Mutational analysis of an antibody Fv designed against a SnoaL-like protein

The target is a SnoaL-like domain-containing protein from Gammaproteobacteria.

Target sequence: MLAKHNNSTYKQHNRNLPDKMTGLVGFLQEFVEDYPEYSYDVKRILVDGDFVIFHSHATLFKDDRGNGQKGMNIIDTWKVENGHIVEHWDSIQALDGFMRFYSQVSGGTIRNDNGVF

Starting Fv, with heavy (H:) and light (L:) chains each numbered sequentially: VH: DVQLQESGPSLVKPSQTLSLTCSVTGDSRTSRFVSWIRKFPGNRLEYMGYVFLRRTTQYNPSLKSRISITRDTSKNQYYLDLNSVTTEDTATYYCANGDFDYWGQGTLVTVSA VL: DIVLTQSPATLSVTPGNSVSLSCRASQSVDDYLHWYQQKSHESPRLLIKFTNERVSGIPSRFSGSGSGTDFTLSINSVETEDFGMYFCQQLNSNHNTFGGGTKLEIK

Computed backbone of the complex, before any changes:
Amino acid sequence: MLAKHNNSTYKQHNRNLPDKMTGLVGFLQEFVEDYPEYSYDVKRILVDGDFVIFHSHATLFKDDRGNGQKGMNIIDTWKVENGHIVEHWDSIQALDGFMRFYSQVSGGTIRNDNGVF
Amino acid sequence: DVQLQESGPSLVKPSQTLSLTCSVTGDSRTSRFVSWIRKFPGNRLEYMGYVFLRRTTQYNPSLKSRISITRDTSKNQYYLDLNSVTTEDTATYYCANGDFDYWGQGTLVTVSA
Amino acid sequence: DIVLTQSPATLSVTPGNSVSLSCRASQSVDDYLHWYQQKSHESPRLLIKFTNERVSGIPSRFSGSGSGTDFTLSINSVETEDFGMYFCQQLNSNHNTFGGGTKLEIK
């Protein structure tokens, strides 16, 4: 998903992640090292002009895969220009108690100033 | 099952840095989160902060100028450093996992000249 | 900071009777509210998470209810091992806080 990007032109709109693609990739690298069974199960892809939207079910543990009562319900919106990913937004619904706690540890602290819209 | 255990000095002088270690053994879904909580004389609990993953932290605003919480992944150990302590920092210090269902036994730290 | 006010500060009860402990938040914490028991010389023990989810191994005489700003821990038919301190904790912000505690003691 993140294969095409230019770090100097990429804007992160999840205010709880560091800006730029290096910020997102750094976070995801640490995350996968601690949660190697992480799964991002795409349910829908919607495209409208320069925007690509993924509706996905994410789970941290293998035993939770396919269980709609576990993990996260994620909407990821990506903007693409000239074959490069240039912006990202997300919306995340926690589906279980552990993910509600995870949302708390990832929320609240503002790590970029790009705005959420 | 997960076990957490605090270790460090029981006596620290004012103005020094209080340094504690939380050693985590066992495996759980939340073992990558560690929080520090302290209990003052008089039974008041204060949440101090957490570390998640390697460097994702959040600190109690009243402590943020003095506190650091870090992790050594190779040892599965978590560290609390509290700078410039005063007698008001005398408390029993606990570490707990992210779900708060596993706590260490606590370690009493007295700050005294 | 979200302030959690627990009342009463001390609650005296004869074993076998039922009690309710109150936790009031200075602003909404949704249902991100945990309850703990702490006996002398022990670590806190999580009883109830997210307002009403009893932790595995906690006796069914413990239950939680409420939402927003007003929360209650109920103990049906108090047993002698239930005496000690009870704390609430909120997690609806990036900085969580504890209430001041209720001491449950024998009448």

All structures and outcomes described here are computational predictions, and none is an experimental measurement.

The first mutant, H:Thr57Ile/L:Tyr32Ile/L:Ser93Leu, is predicted to be deleterious relative to its parent, the best design so far. In CDR-L1, L:Tyr32 lies against Arg100 (unprefixed residues belong to the target), whereas isoleucine meets Gln104 instead. H:Thr57 and L:Ser93 only graze Arg111 and Gln104, respectively, and their hydrophobic replacements find no lasting partner. H:Phe33 also loses Phe98. No single mutation can be blamed, and the parent is kept.

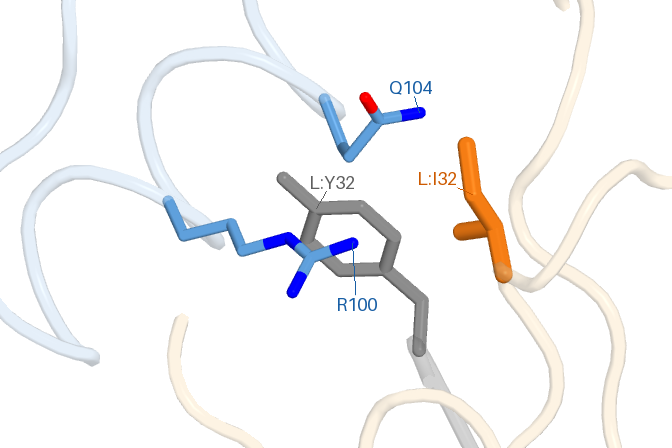
L:Tyr32Ile beside Arg100 and Gln104, with the old side chain in gray, the new one in orange and target residues in blue. Here and below, any dashes link polar atoms that lie close in one sampled model; only those that persist from model to model count as bonds in the text.

H:Arg54Lys, in CDR-H2, is predicted to be neutral. Arginine rests on Glu30 and forms salt bridges with Glu33 and Asp34. Lysine keeps only the Glu30 contact, and the hydrogen bond from H:Tyr50 to the Val105 backbone also disappears. A long, positive side chain near this acidic patch may be sufficient without exact pairing. The mutation is not adopted.

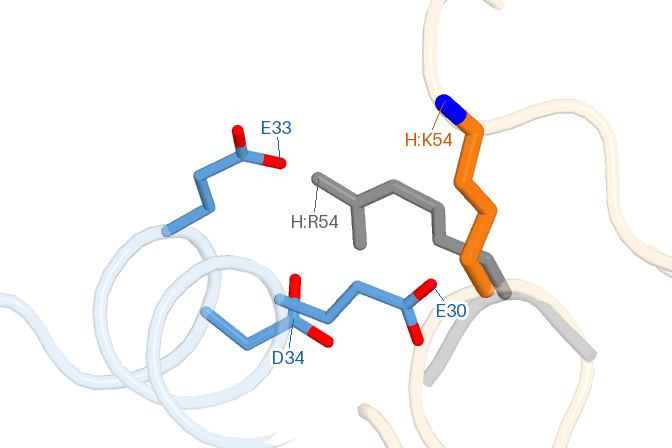
H:Arg54Lys with Glu30, Glu33 and Asp34.

Predicted affinity falls sharply for H:Tyr50Gln/H:Leu53Val/L:Asp31Gly. In the parent, H:Tyr50 hydrogen-bonds to the Val105 backbone, H:Leu53 nestles against Phe27, Glu30, Phe31 and Asp34, and L:Asp31 forms a salt bridge with Arg100. The mutant cannot be placed reliably on the target, so the effects of losing a ring, shortening a hydrophobic side chain and removing a charge remain unresolved.

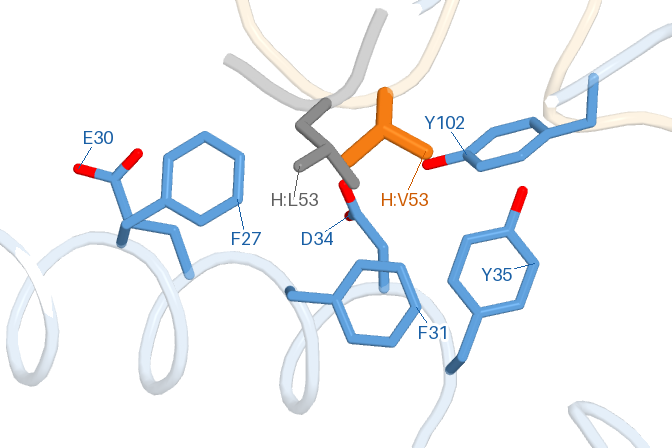
H:Leu53Val with Phe27, Glu30, Phe31, Asp34, Tyr35 and Tyr102.

L:Tyr32Arg leaves predicted affinity essentially unchanged. Like isoleucine, arginine exchanges Arg100 for Gln104. Nearby, L:His34 gains Phe101, and L:Phe50 trades Gly97 for Phe101 and Gln104, while H:Arg32 loses Tyr35 and H:Phe33 loses Phe101. These shifts may cancel, and the tyrosine's contact with Arg100 appears dispensable. The parent stands.

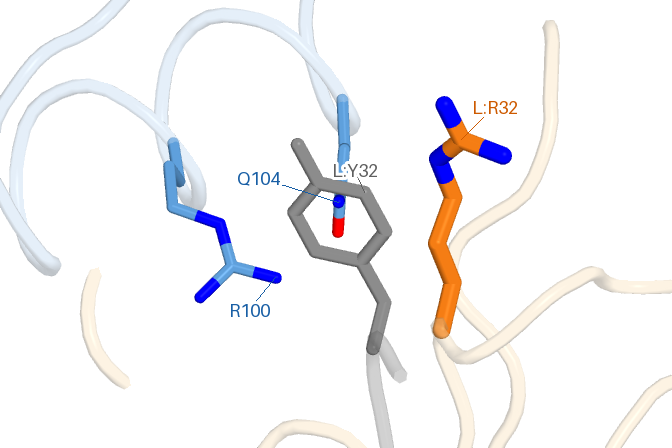
L:Tyr32Arg with Arg100 and Gln104.

H:Arg32Leu is predicted to destabilize the complex severely. This CDR-H1 arginine hydrogen-bonds to the backbone of Asp34 and lies along Asp34 and Tyr35, where a target helix gives way to a loop. Leucine is shorter, uncharged and has no side-chain donor, and no dependable binding mode emerges. The position probably needs arginine's reach and polar tip.

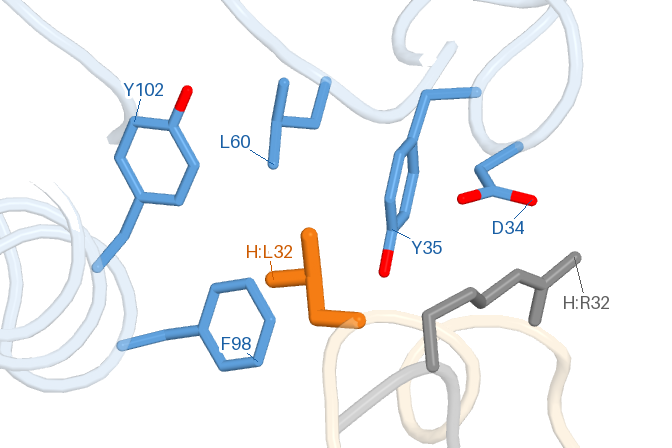
H:Arg32Leu with Asp34, Tyr35, Leu60, Phe98 and Tyr102.

With H:Phe52Ile, predicted affinity falls. The CDR-H2 phenylalanine sits among the rings of Phe31, Tyr35 and Tyr102. Isoleucine retains Tyr102 and reaches Val105 but leaves Phe31 and Tyr35, and the salt bridge from H:Arg54 to Asp34 is lost. A branched aliphatic group seems to fill this aromatic site less well than a flat ring.

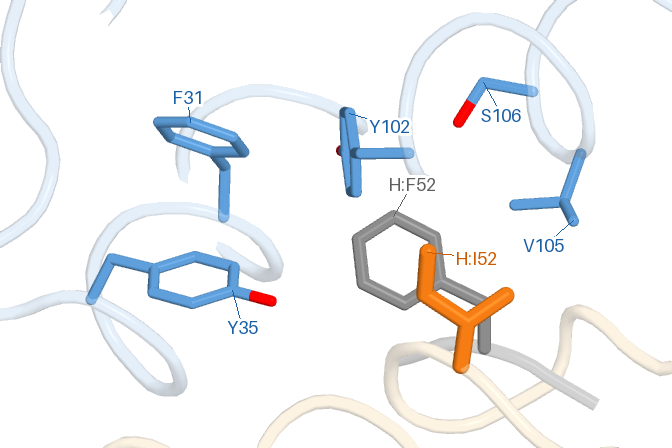
H:Phe52Ile with Phe31, Tyr35, Tyr102, Val105 and Ser106.

The combination H:Arg32Lys/H:Arg54Asn/H:Gly98Phe is predicted to be deleterious. H:Lys32 still touches Asp34 and Tyr35 but lacks the backbone hydrogen bond, and H:Asn54 disengages from the acidic patch. In CDR-H3, where glycine merely brushed Phe101, H:Phe98 meets the target's Phe98, Phe101 and Tyr102. However, H:Phe33 loses Phe98 and L:Tyr32 loses Arg100. The polar losses may outweigh the added aromatic contact, although the mutations are not separated.

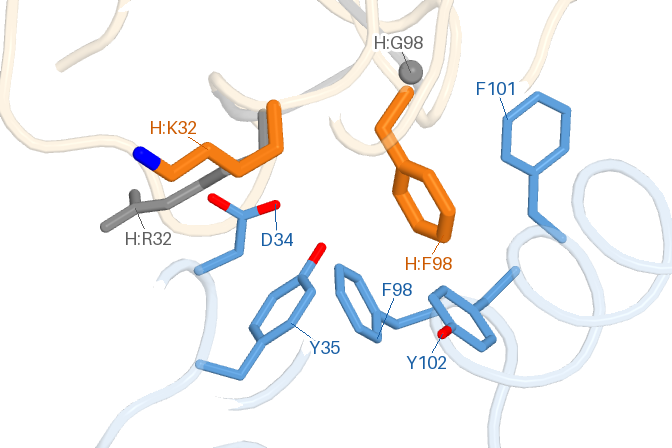
H:Arg32Lys and H:Gly98Phe with Asp34, Tyr35, Phe98, Phe101 and Tyr102.

For H:Arg32Tyr/H:Tyr50Arg/H:Gly98Asn, a large destabilization is predicted. It replaces the residues that hydrogen-bond to the Asp34 and Val105 backbones and introduces a polar amide where glycine lay near Phe101. No credible arrangement of the complex results. Since replacing H:Arg32 with leucine had a similar effect, losing the arginine could be explanation enough.

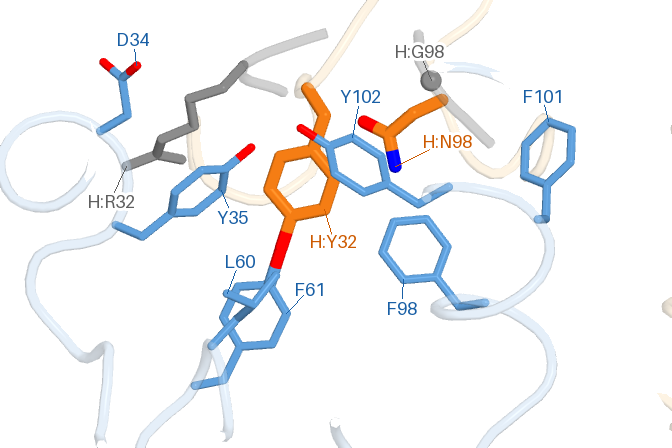
H:Arg32Tyr and H:Gly98Asn with Asp34, Tyr35, Leu60, Phe61, Phe98, Phe101 and Tyr102.

H:Phe52Trp is predicted to be neutral. The indole preserves the contacts with Phe31, Tyr35 and Tyr102, extends to Phe27 and Ser106, and hydrogen-bonds to Tyr35. Meanwhile, H:Arg32 loses Tyr35 and H:Arg54 loses its salt bridge to Asp34. The site evidently accepts a larger ring, perhaps at the expense of neighboring interactions, and phenylalanine is retained.

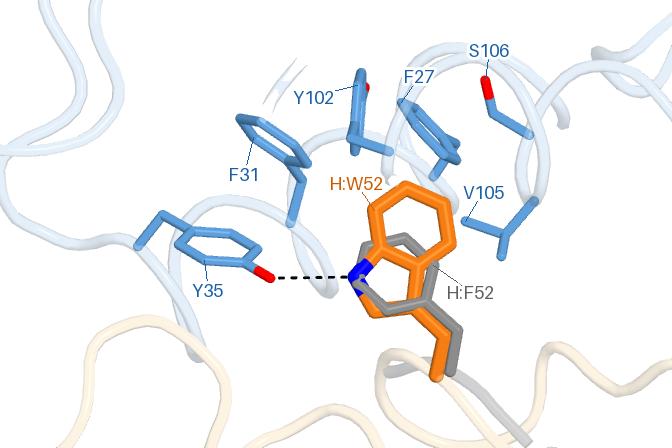
H:Phe52Trp with Phe27, Phe31, Tyr35, Tyr102, Val105 and Ser106.

H:Thr30Tyr/H:Gly98Met/L:Ser93Asn is predicted to stabilize the complex and becomes the parent. H:Tyr30 keeps threonine's contact with Phe98 and adds Phe61. H:Met98 reaches Phe98 and Tyr102, which glycine could not, while L:Asn93 gives up serine's faint contact with Gln104. Elsewhere, H:Tyr50 gains Ser106, H:Asp99 gains Phe101 and H:Arg54 forms a backbone hydrogen bond with Glu30. H:Arg29 loses its salt bridge to Asp64, and H:Phe33 withdraws from Phe98 and Phe101. Fuller coverage of the target's aromatic surface is a plausible cause, but no mutation can be credited individually.

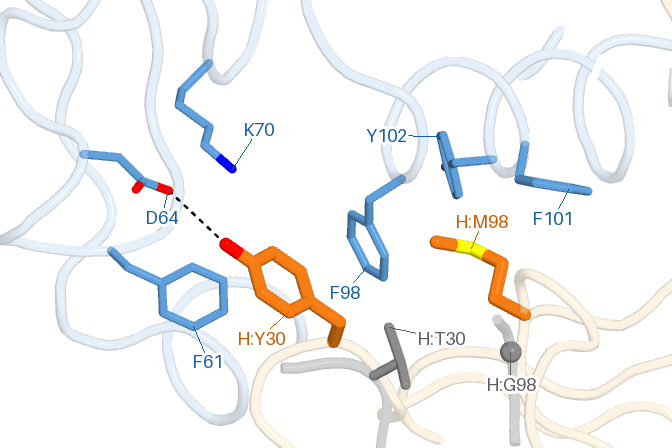
H:Gly98Met and H:Thr30Tyr with Phe61, Asp64, Lys70, Phe98, Phe101 and Tyr102.

L:Leu91His, in CDR-L3, is predicted to be beneficial and is carried forward. Leucine contacts Phe101, Gln104 and Val105, whereas histidine keeps only Phe101 and Gln104. H:Tyr50 leaves Ser106 and recovers its hydrogen bond to the Val105 backbone, and H:Phe52 shifts from Phe31 and Tyr35 to Val105 and Ser106. A polar ring may suit a site bordered by both a phenyl group and an amide, though the gain could equally arise from the heavy-chain adjustments.

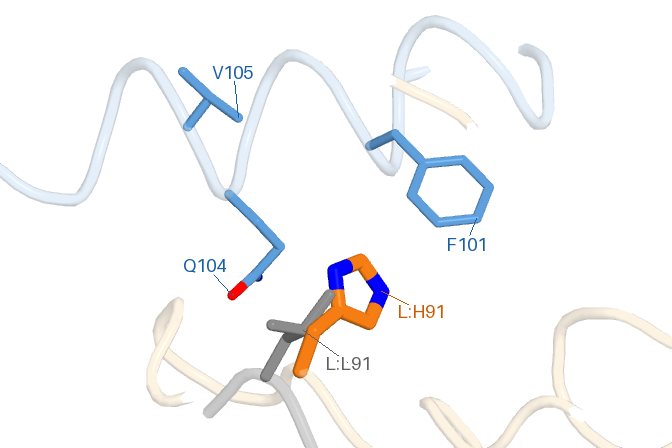
L:Leu91His with Phe101, Gln104 and Val105.

On this parent, L:Phe50Tyr lowers predicted affinity steeply. The CDR-L2 phenylalanine lies against Gly97, Arg100 and Phe101. Tyrosine hydrogen-bonds to the backbones of Gly97 and Phe101 but loses the nonpolar contact with Phe101. H:Phe52 returns from Val105 and Ser106 to Tyr35, and H:Arg54 loses its backbone hydrogen bond with Glu30. Accommodating the hydroxyl against this helix may displace the whole Fv, at a cost the new bonds do not repay.

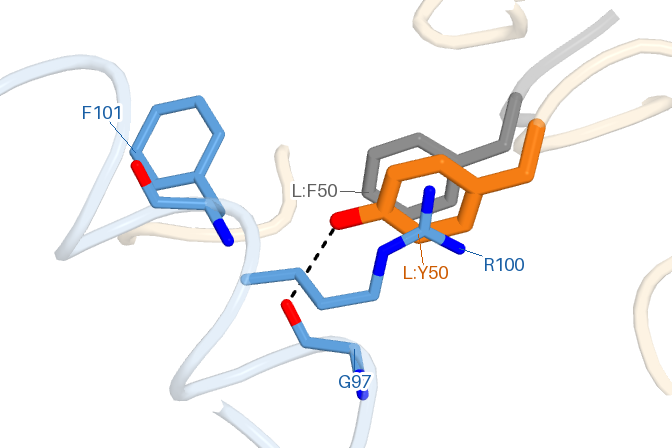
L:Phe50Tyr with Gly97, Arg100 and Phe101.

H:Arg54Thr is predicted to destabilize the complex. Threonine maintains the backbone hydrogen bond with Glu30 and adds another hydrogen bond to that residue, but forfeits arginine's packing against Glu30 and its salt bridge to Glu33. Because lysine was tolerated in the earlier parent without salt bridges, length and positive charge probably matter more than any particular ion pair.

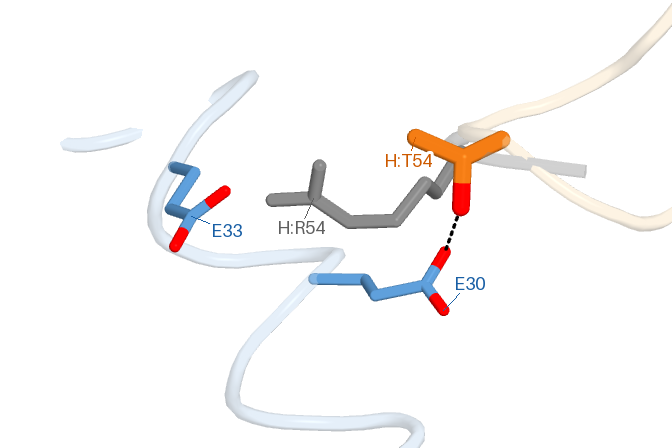
H:Arg54Thr with Glu30 and Glu33.

The mutation H:Tyr50Phe is predicted to be strongly deleterious. The CDR-H2 ring still rests on Val105, but without the hydroxyl it cannot hydrogen-bond to that residue's backbone, and H:Thr56 loses Thr109. The hydroxyl probably helps to seat this loop. However, the same bond disappeared without a predicted penalty in H:Arg54Lys, so it does not fully explain the size of the effect.

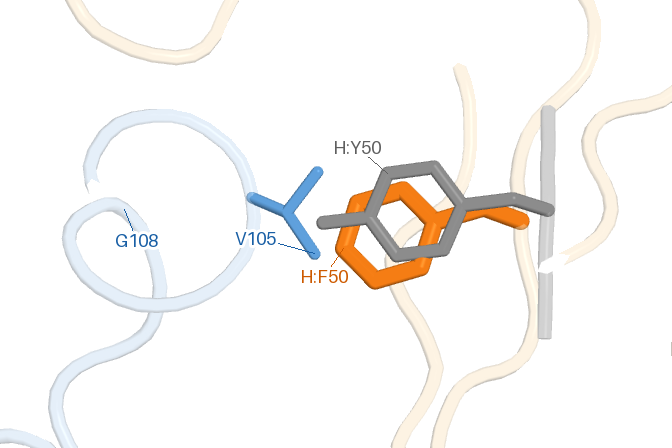
H:Tyr50Phe with Val105 and Gly108.

L:Asp31Pro/L:Phe50Asp/L:Glu53Gly brings a large fall in predicted affinity. It removes the salt bridge from L:Asp31 to Arg100, the marginal contact of L:Glu53 with that arginine, and the ring covering Gly97, Arg100 and Phe101. The mutant's position on the target is too uncertain to interpret. Proline may distort CDR-L1, and aspartate is a poor substitute on a largely nonpolar surface, but neither effect is isolated.

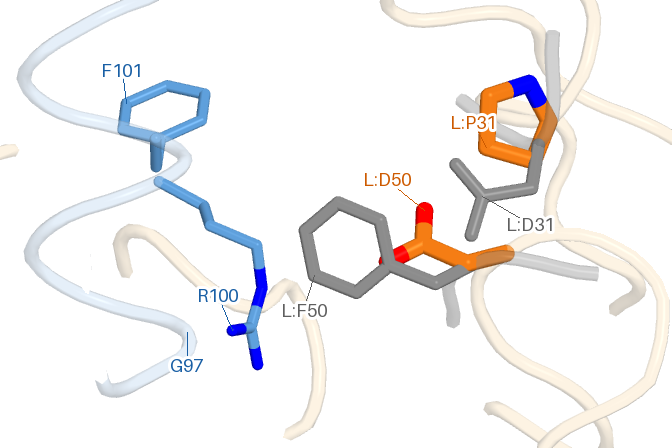
L:Phe50Asp and L:Asp31Pro with Gly97, Arg100 and Phe101.

The best design overall is therefore H:Thr30Tyr/H:Gly98Met/L:Leu91His/L:Ser93Asn. Its interface is modelled with confidence, and its predicted affinity is far above that of the starting Fv.

Final sequence: VH: DVQLQESGPSLVKPSQTLSLTCSVTGDSRYSRFVSWIRKFPGNRLEYMGYVFLRRTTQYNPSLKSRISITRDTSKNQYYLDLNSVTTEDTATYYCANMDFDYWGQGTLVTVSA VL: DIVLTQSPATLSVTPGNSVSLSCRASQSVDDYLHWYQQKSHESPRLLIKFTNERVSGIPSRFSGSGSGTDFTLSINSVETEDFGMYFCQQHNNNHNTFGGGTKLEIK

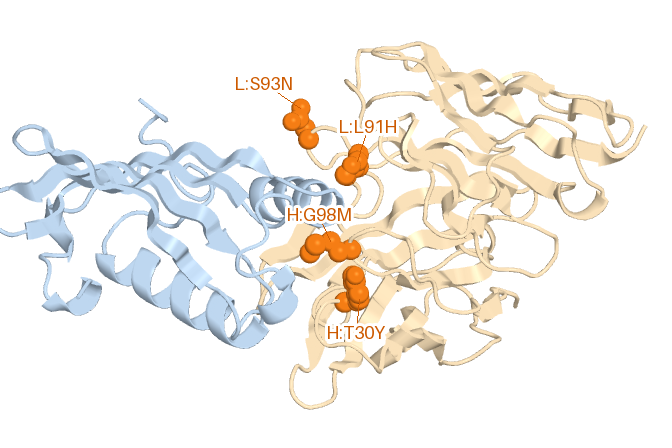
The final complex, with the target in pale blue, the Fv in pale orange and side chains that differ from the start as orange spheres.

The predictions favor a binder that engages two regions of this target. The acidic stretch of Glu30, Glu33 and Asp34 calls for long, basic side chains: arginine at H:32 to reach the Asp34 backbone, and arginine or lysine at H:54. The framework residue H:Arg71 also pairs with Asp34, and H:Leu53 covers the adjacent Phe27, although neither is tested alone.

The second region, running from Gly97 to Val105, favors mainly aromatic and hydrophobic partners. These are phenylalanine or tryptophan at H:52, tyrosine at H:50 with its hydroxyl available to the Val105 backbone, phenylalanine at L:50, and histidine at L:91 beside Phe101 and Gln104. H:Tyr30 and H:Met98 cover Phe98 and its surroundings, though they are supported only jointly with L:Asn93. L:Asp31 supplies a countercharge for Arg100 but is never changed in isolation.

The substitutions to avoid, on these predictions, are uncharged residues at H:32, short neutral ones at H:54 and a branched aliphatic residue at H:52. Tyrosine and phenylalanine should not be treated as interchangeable, since the hydroxyl is strongly favored at H:50 and strongly disfavored at L:50.